Antibody recognition of an ABM domain-containing protein

The target is an ABM domain-containing protein with this sequence: MTVPVVAIFVSKPGKEETLEQLFRGVIEKTHAEEGCIIYQLNRDSENPRRFVWTEEWESRDLLQKHLQSAHIIHLFSELPKYIETSDVMVLDKLAGGQAK

The starting antibody Fv, numbered sequentially along each chain, is: VH: QVQLVQSGAEVKKPGASVKVSCKASGYGNRLDYMHWVRQAPGQGLEWMGYIDLFDGKTKYNEKFKGKATMTSDTSASTAYMELSSLRSDDTAVYYCARSKYWSGSFDYWGQGTTVTVSS VL: DIVMTQSPSTLSASVGDRVTITCKASQSISDNLAWYQQKPGKAPKLLISDADNLQSGVPSRFSGSGSGTEFTLTISSLQPDDFATYFCQQHSSLPYTFGQGTKLEIK

Computed backbone of the complex, before any changes:
């Protein structure tokens, strides 16, 4: 069963653009990883400081490997400078999926 | 809303062991570390180590290696810390506390478990 | 191990006072510093992360500043609920370490 992830980050005031640039910097490398199915950066349309990742991974083991990658380790070292709040959820699939 | 609930107080004799539990409630799986912090009577706070709640890997403060063993049961959303070969100077309140992967600050704390070691 | 030294160890103050508590690190920790409040018989509560990041639900009279080796916690106008023990904590390197605490007492 694939693993959905939702990660919510609210930037510090005035740090929205820098945080977005940091996030954009990991997308291409993450898409190239084994097990990456969906890796999408979104922004709350009513709050320009709130970023939402919607992700899907083939397995928890491959998600773990992603979390240990050099580009994610670097991102995590920078996050405290730019984020005000965060919430990361590793989810269990219940129902739904891609429409046909 | 995250809530950390610890097991109740323990009274032990020297040489015994004790296992303290810390159950997380009010959230699903998250990328977190569970830390253990002790506070001896009238003393400050000492970081003992953490367990990675995602992969089960541990890091110990060298001072507590061989004394403390940290484990977790992901299906029960519960972390454990076992103290072995108890001595009277192990008498303290033991807290569990959560941090995110990208932060070393502890945003949620359990209520504490008092362990008393007396002959 | 990075030694965290708080001053003063005890501080007596009145409601309405502006108080500051300092925390010194034995080596640079950048901004990897947290402040906690602890009341008797209770767990510590996170007030400030990363030297100056005020946590949600913490009153705006609390503020943090500093970087490198010297940090301060300031309460701009002391309230009755603020009488407690305060700890700083570094998370620059393992093992994480705490200051010895500052007890803030009512005068």
């Amino acid at each position: 069963m694939t693993v959905p992830v939702v990660a919510i980050f609210v930037s510090k005031p005035g740090k929205e653009e820098t945080l977005e640039q940091l996030f954009r910097g990991v997308i291409e490398k993450t898409h190239a990883e084994e097990g990456c199915i969906i890796y999408q950066l979104n922004r709350d349309s009513e709050n320009p400081r709130r970023f939402v990742w919607t992700e899907e991974w083939e397995s928890r083991d491959l998600l773990q490997k992603h979390l240990q990658s050099a580009h994610i380790i670097h991102l995590f070292s920078e996050l405290p400078k730019y984020i005000e709040t965060s919430d990361v959820m590793v989810l269990d699939k219940l129902a739904g999926g891609q429409a046909k | 809303q995250v809530q950390l609930v610890q097991s109740g107080a323990e009274v032990k004799k020297p040489g015994a062991s004790v296992k303290v539990s810390c159950k997380a409630s009010g959230y699903g799986n998250r990328l977190d570390y569970m830390h253990w912090v002790r506070q001896a009577p009238g003393q400050g706070l000492e970081w003992m180590g953490y367990i990675d709640l995602f992969d089960g890997k541990t890091k110990y403060n060298e001072k507590f290696k061989g004394k403390a063993t940290m484990t977790s049961d992901t299906s029960a959303s519960t972390a454990y810390m076992e103290l072995s070969s108890l001595r009277s100077d192990d008498t303290a309140v033991y807290y569990c506390a959560r941090s995110k992967y990208w932060s070393g600050s502890f945003d949620y704390w359990g209520q504490g478990t008092t362990v008393t070691v007396s002959s | 191990d990075i030694v965290m030294t708080q001053s003063p160890s005890t501080l007596s103050a009145s409601v309405g006072d502006r108080v500051t508590i300092t925390c010194k690190a034995s080596q640079s920790i950048s901004d990897n510093l947290a402040w906690y409040q602890q009341k008797p018989g209770k767990a510590p509560k996170l007030l400030i992360s990363d030297a100056d990041n005020l946590q949600s639900g913490v009153p705006s009279r609390f503020s943090g500043s500093g970087s490198g080796t010297e940090f301060t916690l300031t309460i701009s106008s002391l309230q009755p609920d603020d009488f407690a023990t305060y700890f700083c904590q570094q998370h620059s390197s393992l093992p994480y370490t705490f200051g010895q605490g500052t007890k803030l007492e009512i005068k």

All structures and binding outcomes described here are computed, not measured.

The predicted affinity conferred by heavy Arg30 to Ile with heavy Trp102 to Phe trails far behind that of the starting design. Originally, heavy Arg30 in CDR-H1 forms a salt bridge with target Asp87, while heavy Trp102 in CDR-H3 rests against target Phe9, Phe76, Leu79, Ile83, Ser86 and Val88. The mutant has no reliable pose, and either the lost charge or the smaller ring could be responsible.

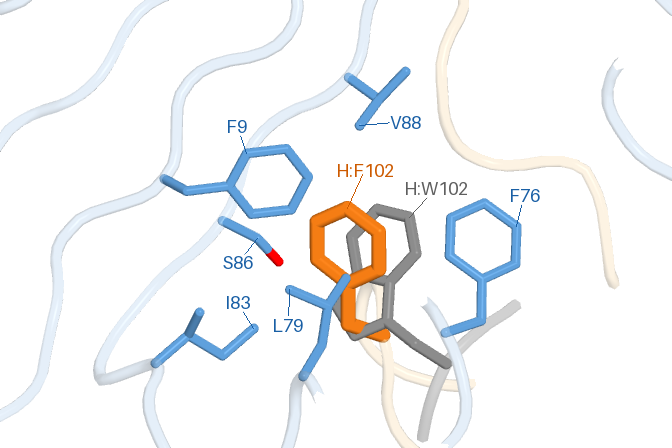
Heavy Trp102 to Phe is overlaid on the earlier pose, with the old side chain gray, the new one orange, and target Phe9, Phe76, Leu79, Ile83, Ser86 and Val88 blue. Only one of the repeated predictions is pictured each time, with dashes for its possible hydrogen bonds; the description keeps to bonds found in a majority of the models.

With heavy Arg30 to Asp and heavy Trp102 to Met, the antibody is predicted to bind far more loosely than the starting design. No dependable complex emerges. Aspartate might repel target Asp87, and flexible methionine might cover the hydrophobic patch less well than tryptophan, but the two effects cannot be separated.

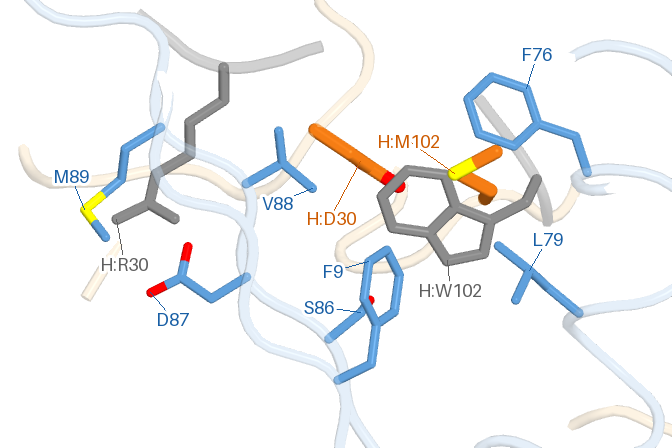
Heavy Trp102 to Met and Arg30 to Asp are overlaid on the earlier pose near target Phe9, Phe76, Leu79 and Asp87.

Applied alone to the starting design, heavy Trp102 to Tyr is predicted to be highly detrimental to binding. The antibody again cannot be placed with confidence, so a change at this position is enough to cause a large loss. The mostly nonpolar surface around target Phe9, Phe76 and Leu79 probably suits a broad indole better than a smaller ring tipped with a hydroxyl.

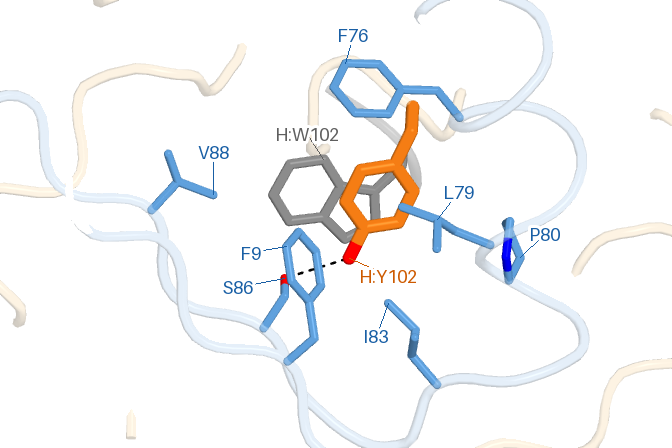
Heavy Trp102 to Tyr is shown among target Phe9, Phe76, Leu79, Pro80 and Val88.

Should the antibody carry heavy Asn29 to Ser and heavy Phe54 to Leu, its affinity is expected to hold roughly steady. Heavy Asn29 lies against target Val90 and shares a main-chain hydrogen bond with it, whereas serine only grazes that area. In CDR-H2, heavy Phe54 meets target Arg60, Leu63, Gln64 and Leu67 along a helix, and leucine contacts target Val90 instead. The rearrangement offers no advantage, and the starting design stays.

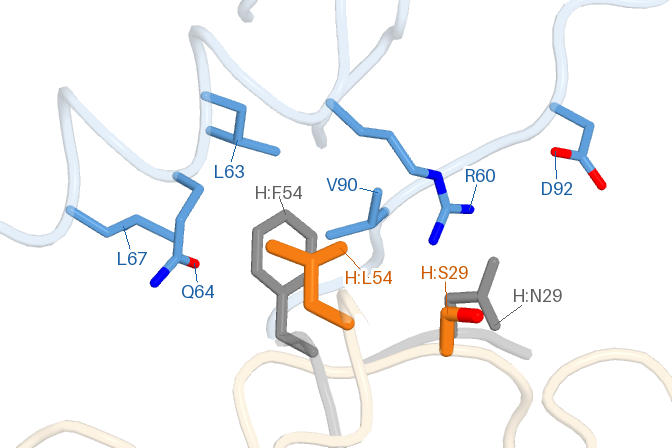
Heavy Phe54 to Leu and Asn29 to Ser appear with target Arg60, Leu63, Gln64, Leu67 and Val90.

What heavy Phe54 to Gln does is sharply reduce predicted binding relative to the starting design. No trustworthy pose is found. Since leucine is tolerated in the preceding mutant, the likely problem is a polar amide where the ring lay against target Leu63 and Leu67.

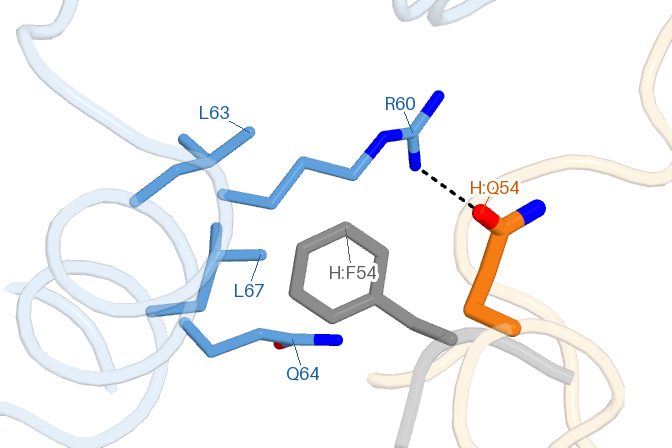
Heavy Phe54 to Gln is shown beside target Arg60, Leu63, Gln64 and Leu67.

For the mutant with heavy Phe54 to Leu alone, predicted binding persists about unchanged. Leucine again trades the helix contacts for target Val90, and it is not kept. Set beside glutamine, it suggests that this position needs hydrophobic character more than an aromatic ring.

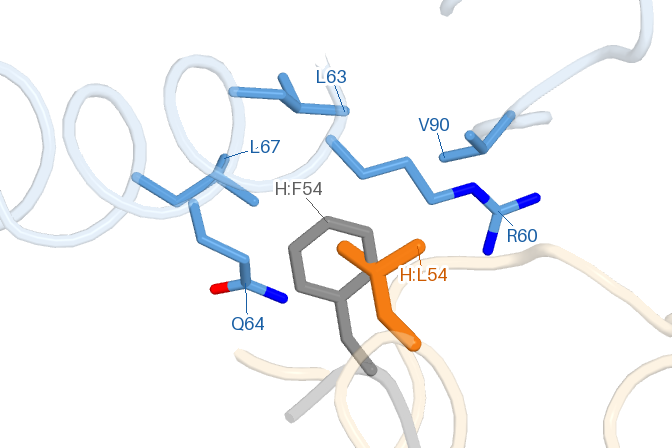
Heavy Phe54 to Leu is shown with target Arg60, Leu63, Gln64, Leu67 and Val90.

The computed affinity conferred by heavy Ser103 to Asn roughly equals that of the starting design. This CDR-H3 serine has no consistent contact with the target, and asparagine merely brushes target Pro80. So marginal a contact apparently adds little, and the mutation is set aside.

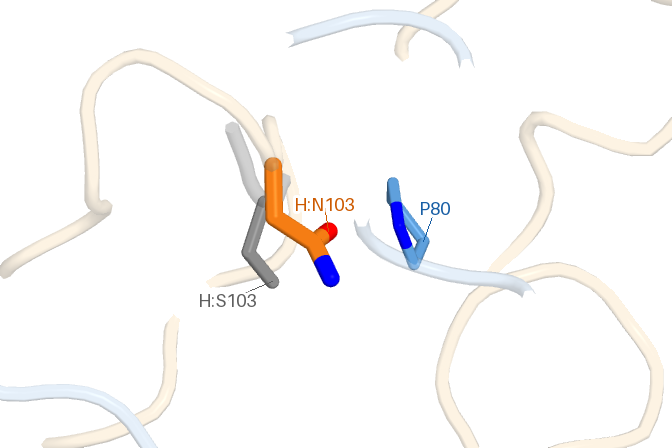
Heavy Ser103 to Asn is shown near target Pro80.

With light Asn32 to Lys, the antibody is predicted to bind more tightly than the starting design. The CDR-L1 asparagine has no lasting partner on the target, but lysine forms a hydrogen bond to the backbone of target Ser77. Its longer reach plausibly brings a donor to a carbonyl that asparagine cannot approach. This mutant becomes the best design so far.

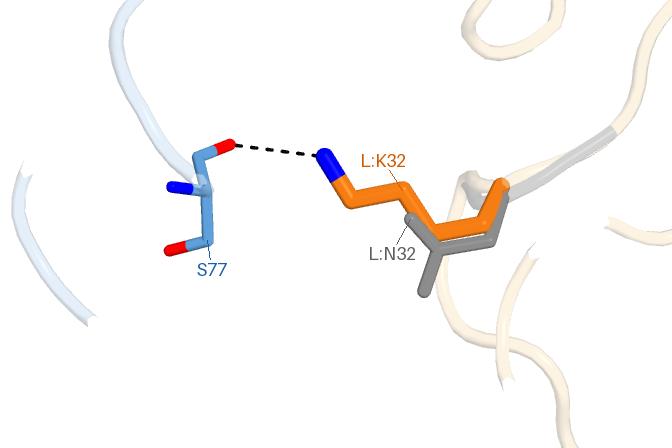
Light Asn32 to Lys is shown by target Ser77, with the earlier antibody overlaid on the new pose.

Applied to this new design, heavy Arg30 to Tyr with light Asn53 to Leu is predicted to be detrimental to binding. Tyrosine gives up the salt bridge to target Asp87 and leans on target Val90. In CDR-L2, leucine loses the hydrogen bond to target Lys12 and settles against target Pro80. The new nonpolar contacts seem not to repay the lost polar ones, though neither mutation can be blamed alone. Both are dropped.

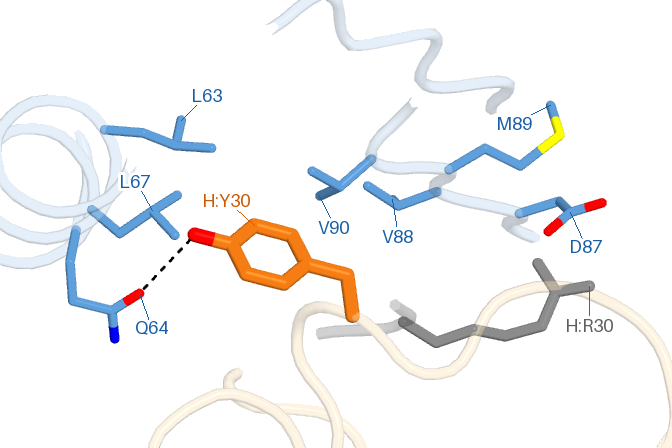
Heavy Arg30 to Tyr is shown with target Leu67, Asp87, Val88, Met89 and Val90.

Should the best design so far carry heavy Trp102 to Tyr, its affinity is expected to fall steeply. Here tryptophan touches target Pro80 as well as its earlier partners, while the tyrosine mutant again lacks a credible pose. The gain from light Lys32 evidently does not make the indole dispensable.

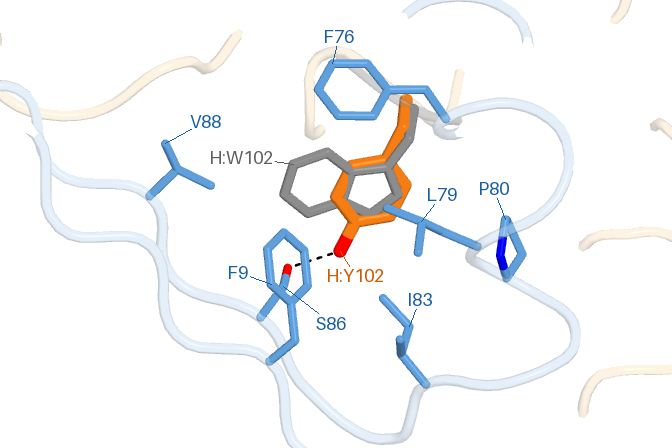
Heavy Trp102 to Tyr appears with target Phe9, Phe76, Leu79, Pro80, Ile83, Ser86 and Val88.

In essence, heavy Leu31 to Ile leaves predicted binding where it stands in the best design so far. Both isomers sit against target Leu67, Val88 and Val90, where a helix meets a strand. This nonpolar surface seems indifferent to where the side chain branches, and leucine is retained.

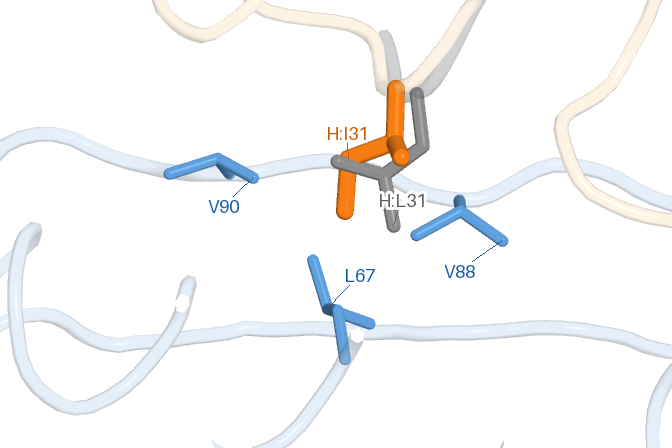
Heavy Leu31 to Ile is shown with target Leu67, Val88 and Val90.

For the mutant combining heavy Asp55 to Leu and heavy Tyr101 to Thr, predicted binding deteriorates greatly. In the best design so far, heavy Asp55 hydrogen bonds to target Gln64, and heavy Tyr101 lies across target Leu67 and Phe76. The mutant cannot be positioned reliably. Leucine has no side-chain acceptor and threonine may be too short to replace the ring, so either could explain the loss.

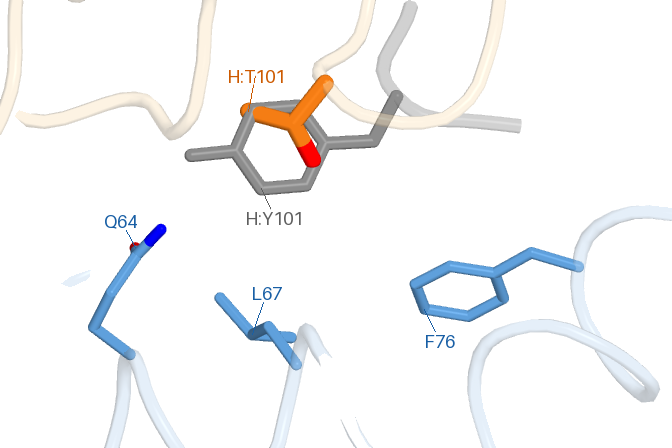
Heavy Tyr101 to Thr is shown near target Gln64, Leu67 and Phe76.

The modelled affinity conferred by heavy Lys100 to Leu exceeds that of the best design so far. Both residues only skim target Ser86, so the direct contacts do not explain the gain. Elsewhere, heavy Asp55 gains a packing contact with target Gln64, which may reflect a small shift in how the loops sit. The leucine is carried forward alongside light Lys32.

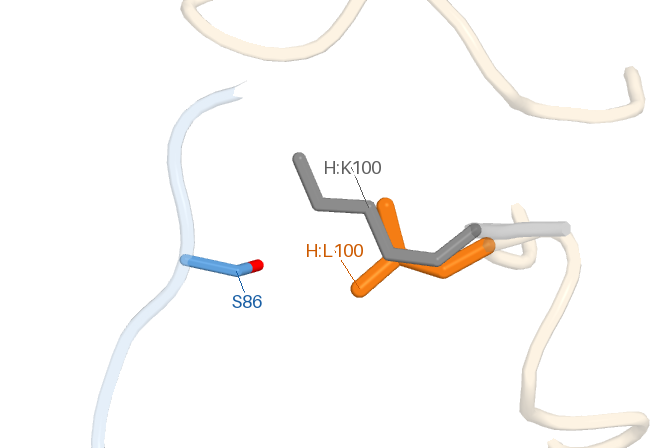
Heavy Lys100 to Leu is shown near target Ser86.

With heavy Arg30 to Ile and heavy Tyr101 to Lys, the antibody is predicted to bind far more loosely than the best design so far. In that design, heavy Arg30 shares a main-chain hydrogen bond with target Val88, and heavy Tyr101 still covers target Leu67 and Phe76. The mutant yields no convincing complex. Branched isoleucine might disturb the backbone pairing, or lysine might bring an unpaired charge onto a nonpolar surface.

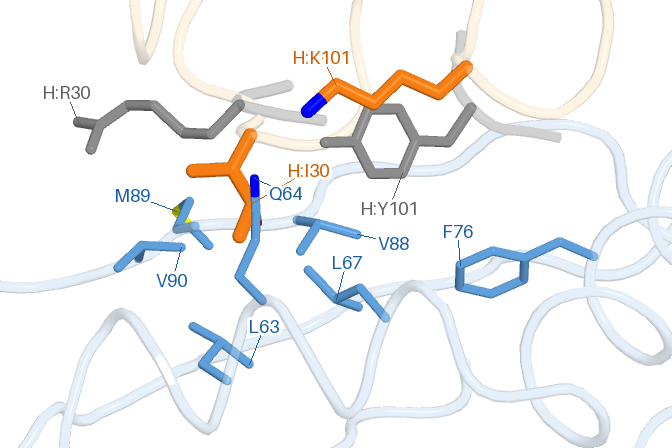
Heavy Arg30 to Ile and Tyr101 to Lys appear with target Leu67, Phe76, Val88, Met89 and Val90.

Applied to the best design so far, heavy Asn29 to Ser with heavy Tyr101 to Trp is predicted to be strongly detrimental. Heavy Asn29 now hydrogen bonds to the backbone of target Ser86 and Val88 and to the Ser86 side chain, and it rests against target Asp87. The mutant's placement is uncertain. Tryptophan may be too bulky beside target Leu67 and Phe76, but serine, although tolerated earlier, now replaces an asparagine with different contacts and could also contribute.

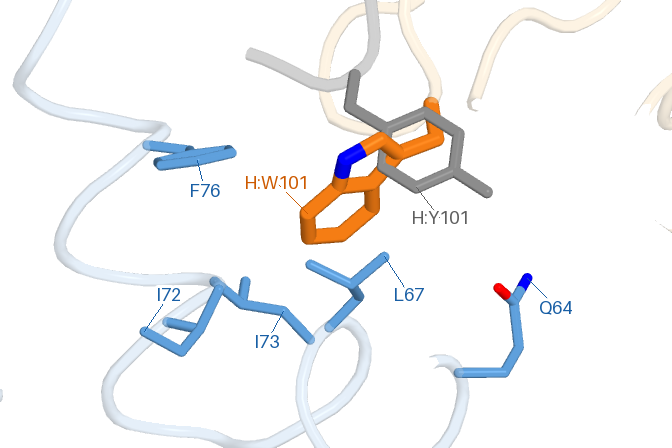
Heavy Tyr101 to Trp is shown with target Gln64, Leu67, Ile72, Ile73 and Phe76.

For the mutant with heavy Ser103 to Leu and heavy Ser105 to Ala, predicted binding improves over the best design so far. Neither position has a persistent target contact before or after, and heavy Trp102 even loses its contact with target Ile83, so the contacts leave the gain unexplained. An effect on the shape of CDR-H3 is possible. Both mutations are kept, with their separate contributions unknown.

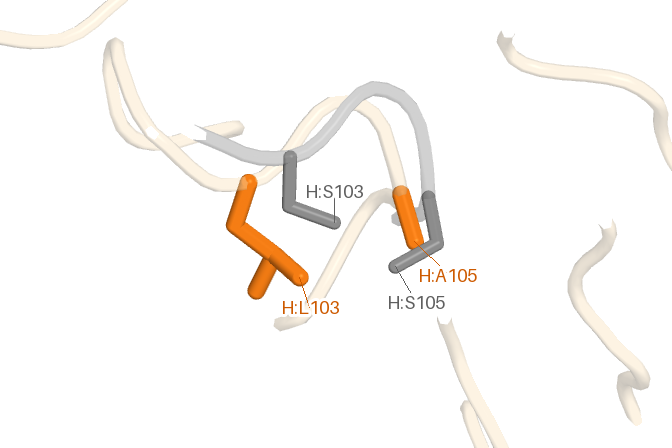
Heavy Ser103 to Leu and Ser105 to Ala are shown, with no target residue near enough to draw.

The best design overall combines light Asn32 to Lys with heavy Lys100 to Leu, Ser103 to Leu and Ser105 to Ala. It is predicted to bind far better than the starting design, and its interface is modelled with confidence.

Its sequence is: VH: QVQLVQSGAEVKKPGASVKVSCKASGYGNRLDYMHWVRQAPGQGLEWMGYIDLFDGKTKYNEKFKGKATMTSDTSASTAYMELSSLRSDDTAVYYCARSLYWLGAFDYWGQGTTVTVSS VL: DIVMTQSPSTLSASVGDRVTITCKASQSISDKLAWYQQKPGKAPKLLISDADNLQSGVPSRFSGSGSGTEFTLTISSLQPDDFATYFCQQHSSLPYTFGQGTKLEIK

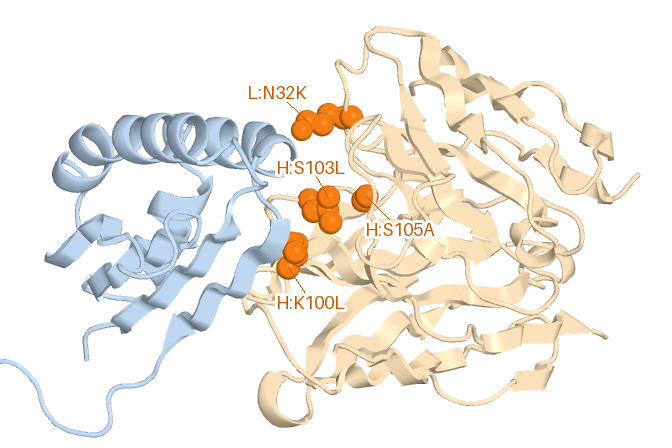
The final complex is shown with the target pale blue, the antibody pale orange, and side chains that differ from the start as orange spheres.

Against this target, the predictions favor a hydrophobic center built on tryptophan at heavy 102, which covers target Phe9, Phe76, Leu79 and Val88 and hydrogen bonds to target Ser86. Beside it, they favor tyrosine at heavy 101 against target Leu67 and Phe76, although its replacements are tested only in pairs. Heavy 31 accepts leucine or isoleucine, and heavy 54 accepts phenylalanine or leucine.

Around that center, the predictions favor polar contacts, most clearly lysine at light 32 reaching the backbone of target Ser77. In the final model, heavy Asn29 and Arg30 hydrogen bond along the target strand at Ser86 and Val88, heavy Asp55 bonds to target Gln64, light Asn53 bonds to target Lys12 and the Pro80 backbone, and light Asp31 forms a salt bridge with target Lys81. Leucine at heavy 100, and leucine with alanine at heavy 103 and 105, appear to help indirectly. The predictions argue against a smaller residue at heavy 102 or a polar one such as glutamine at heavy 54, and, on the less certain evidence of paired mutations, against replacing heavy Arg30, Asp55 or Tyr101, or light Asn53.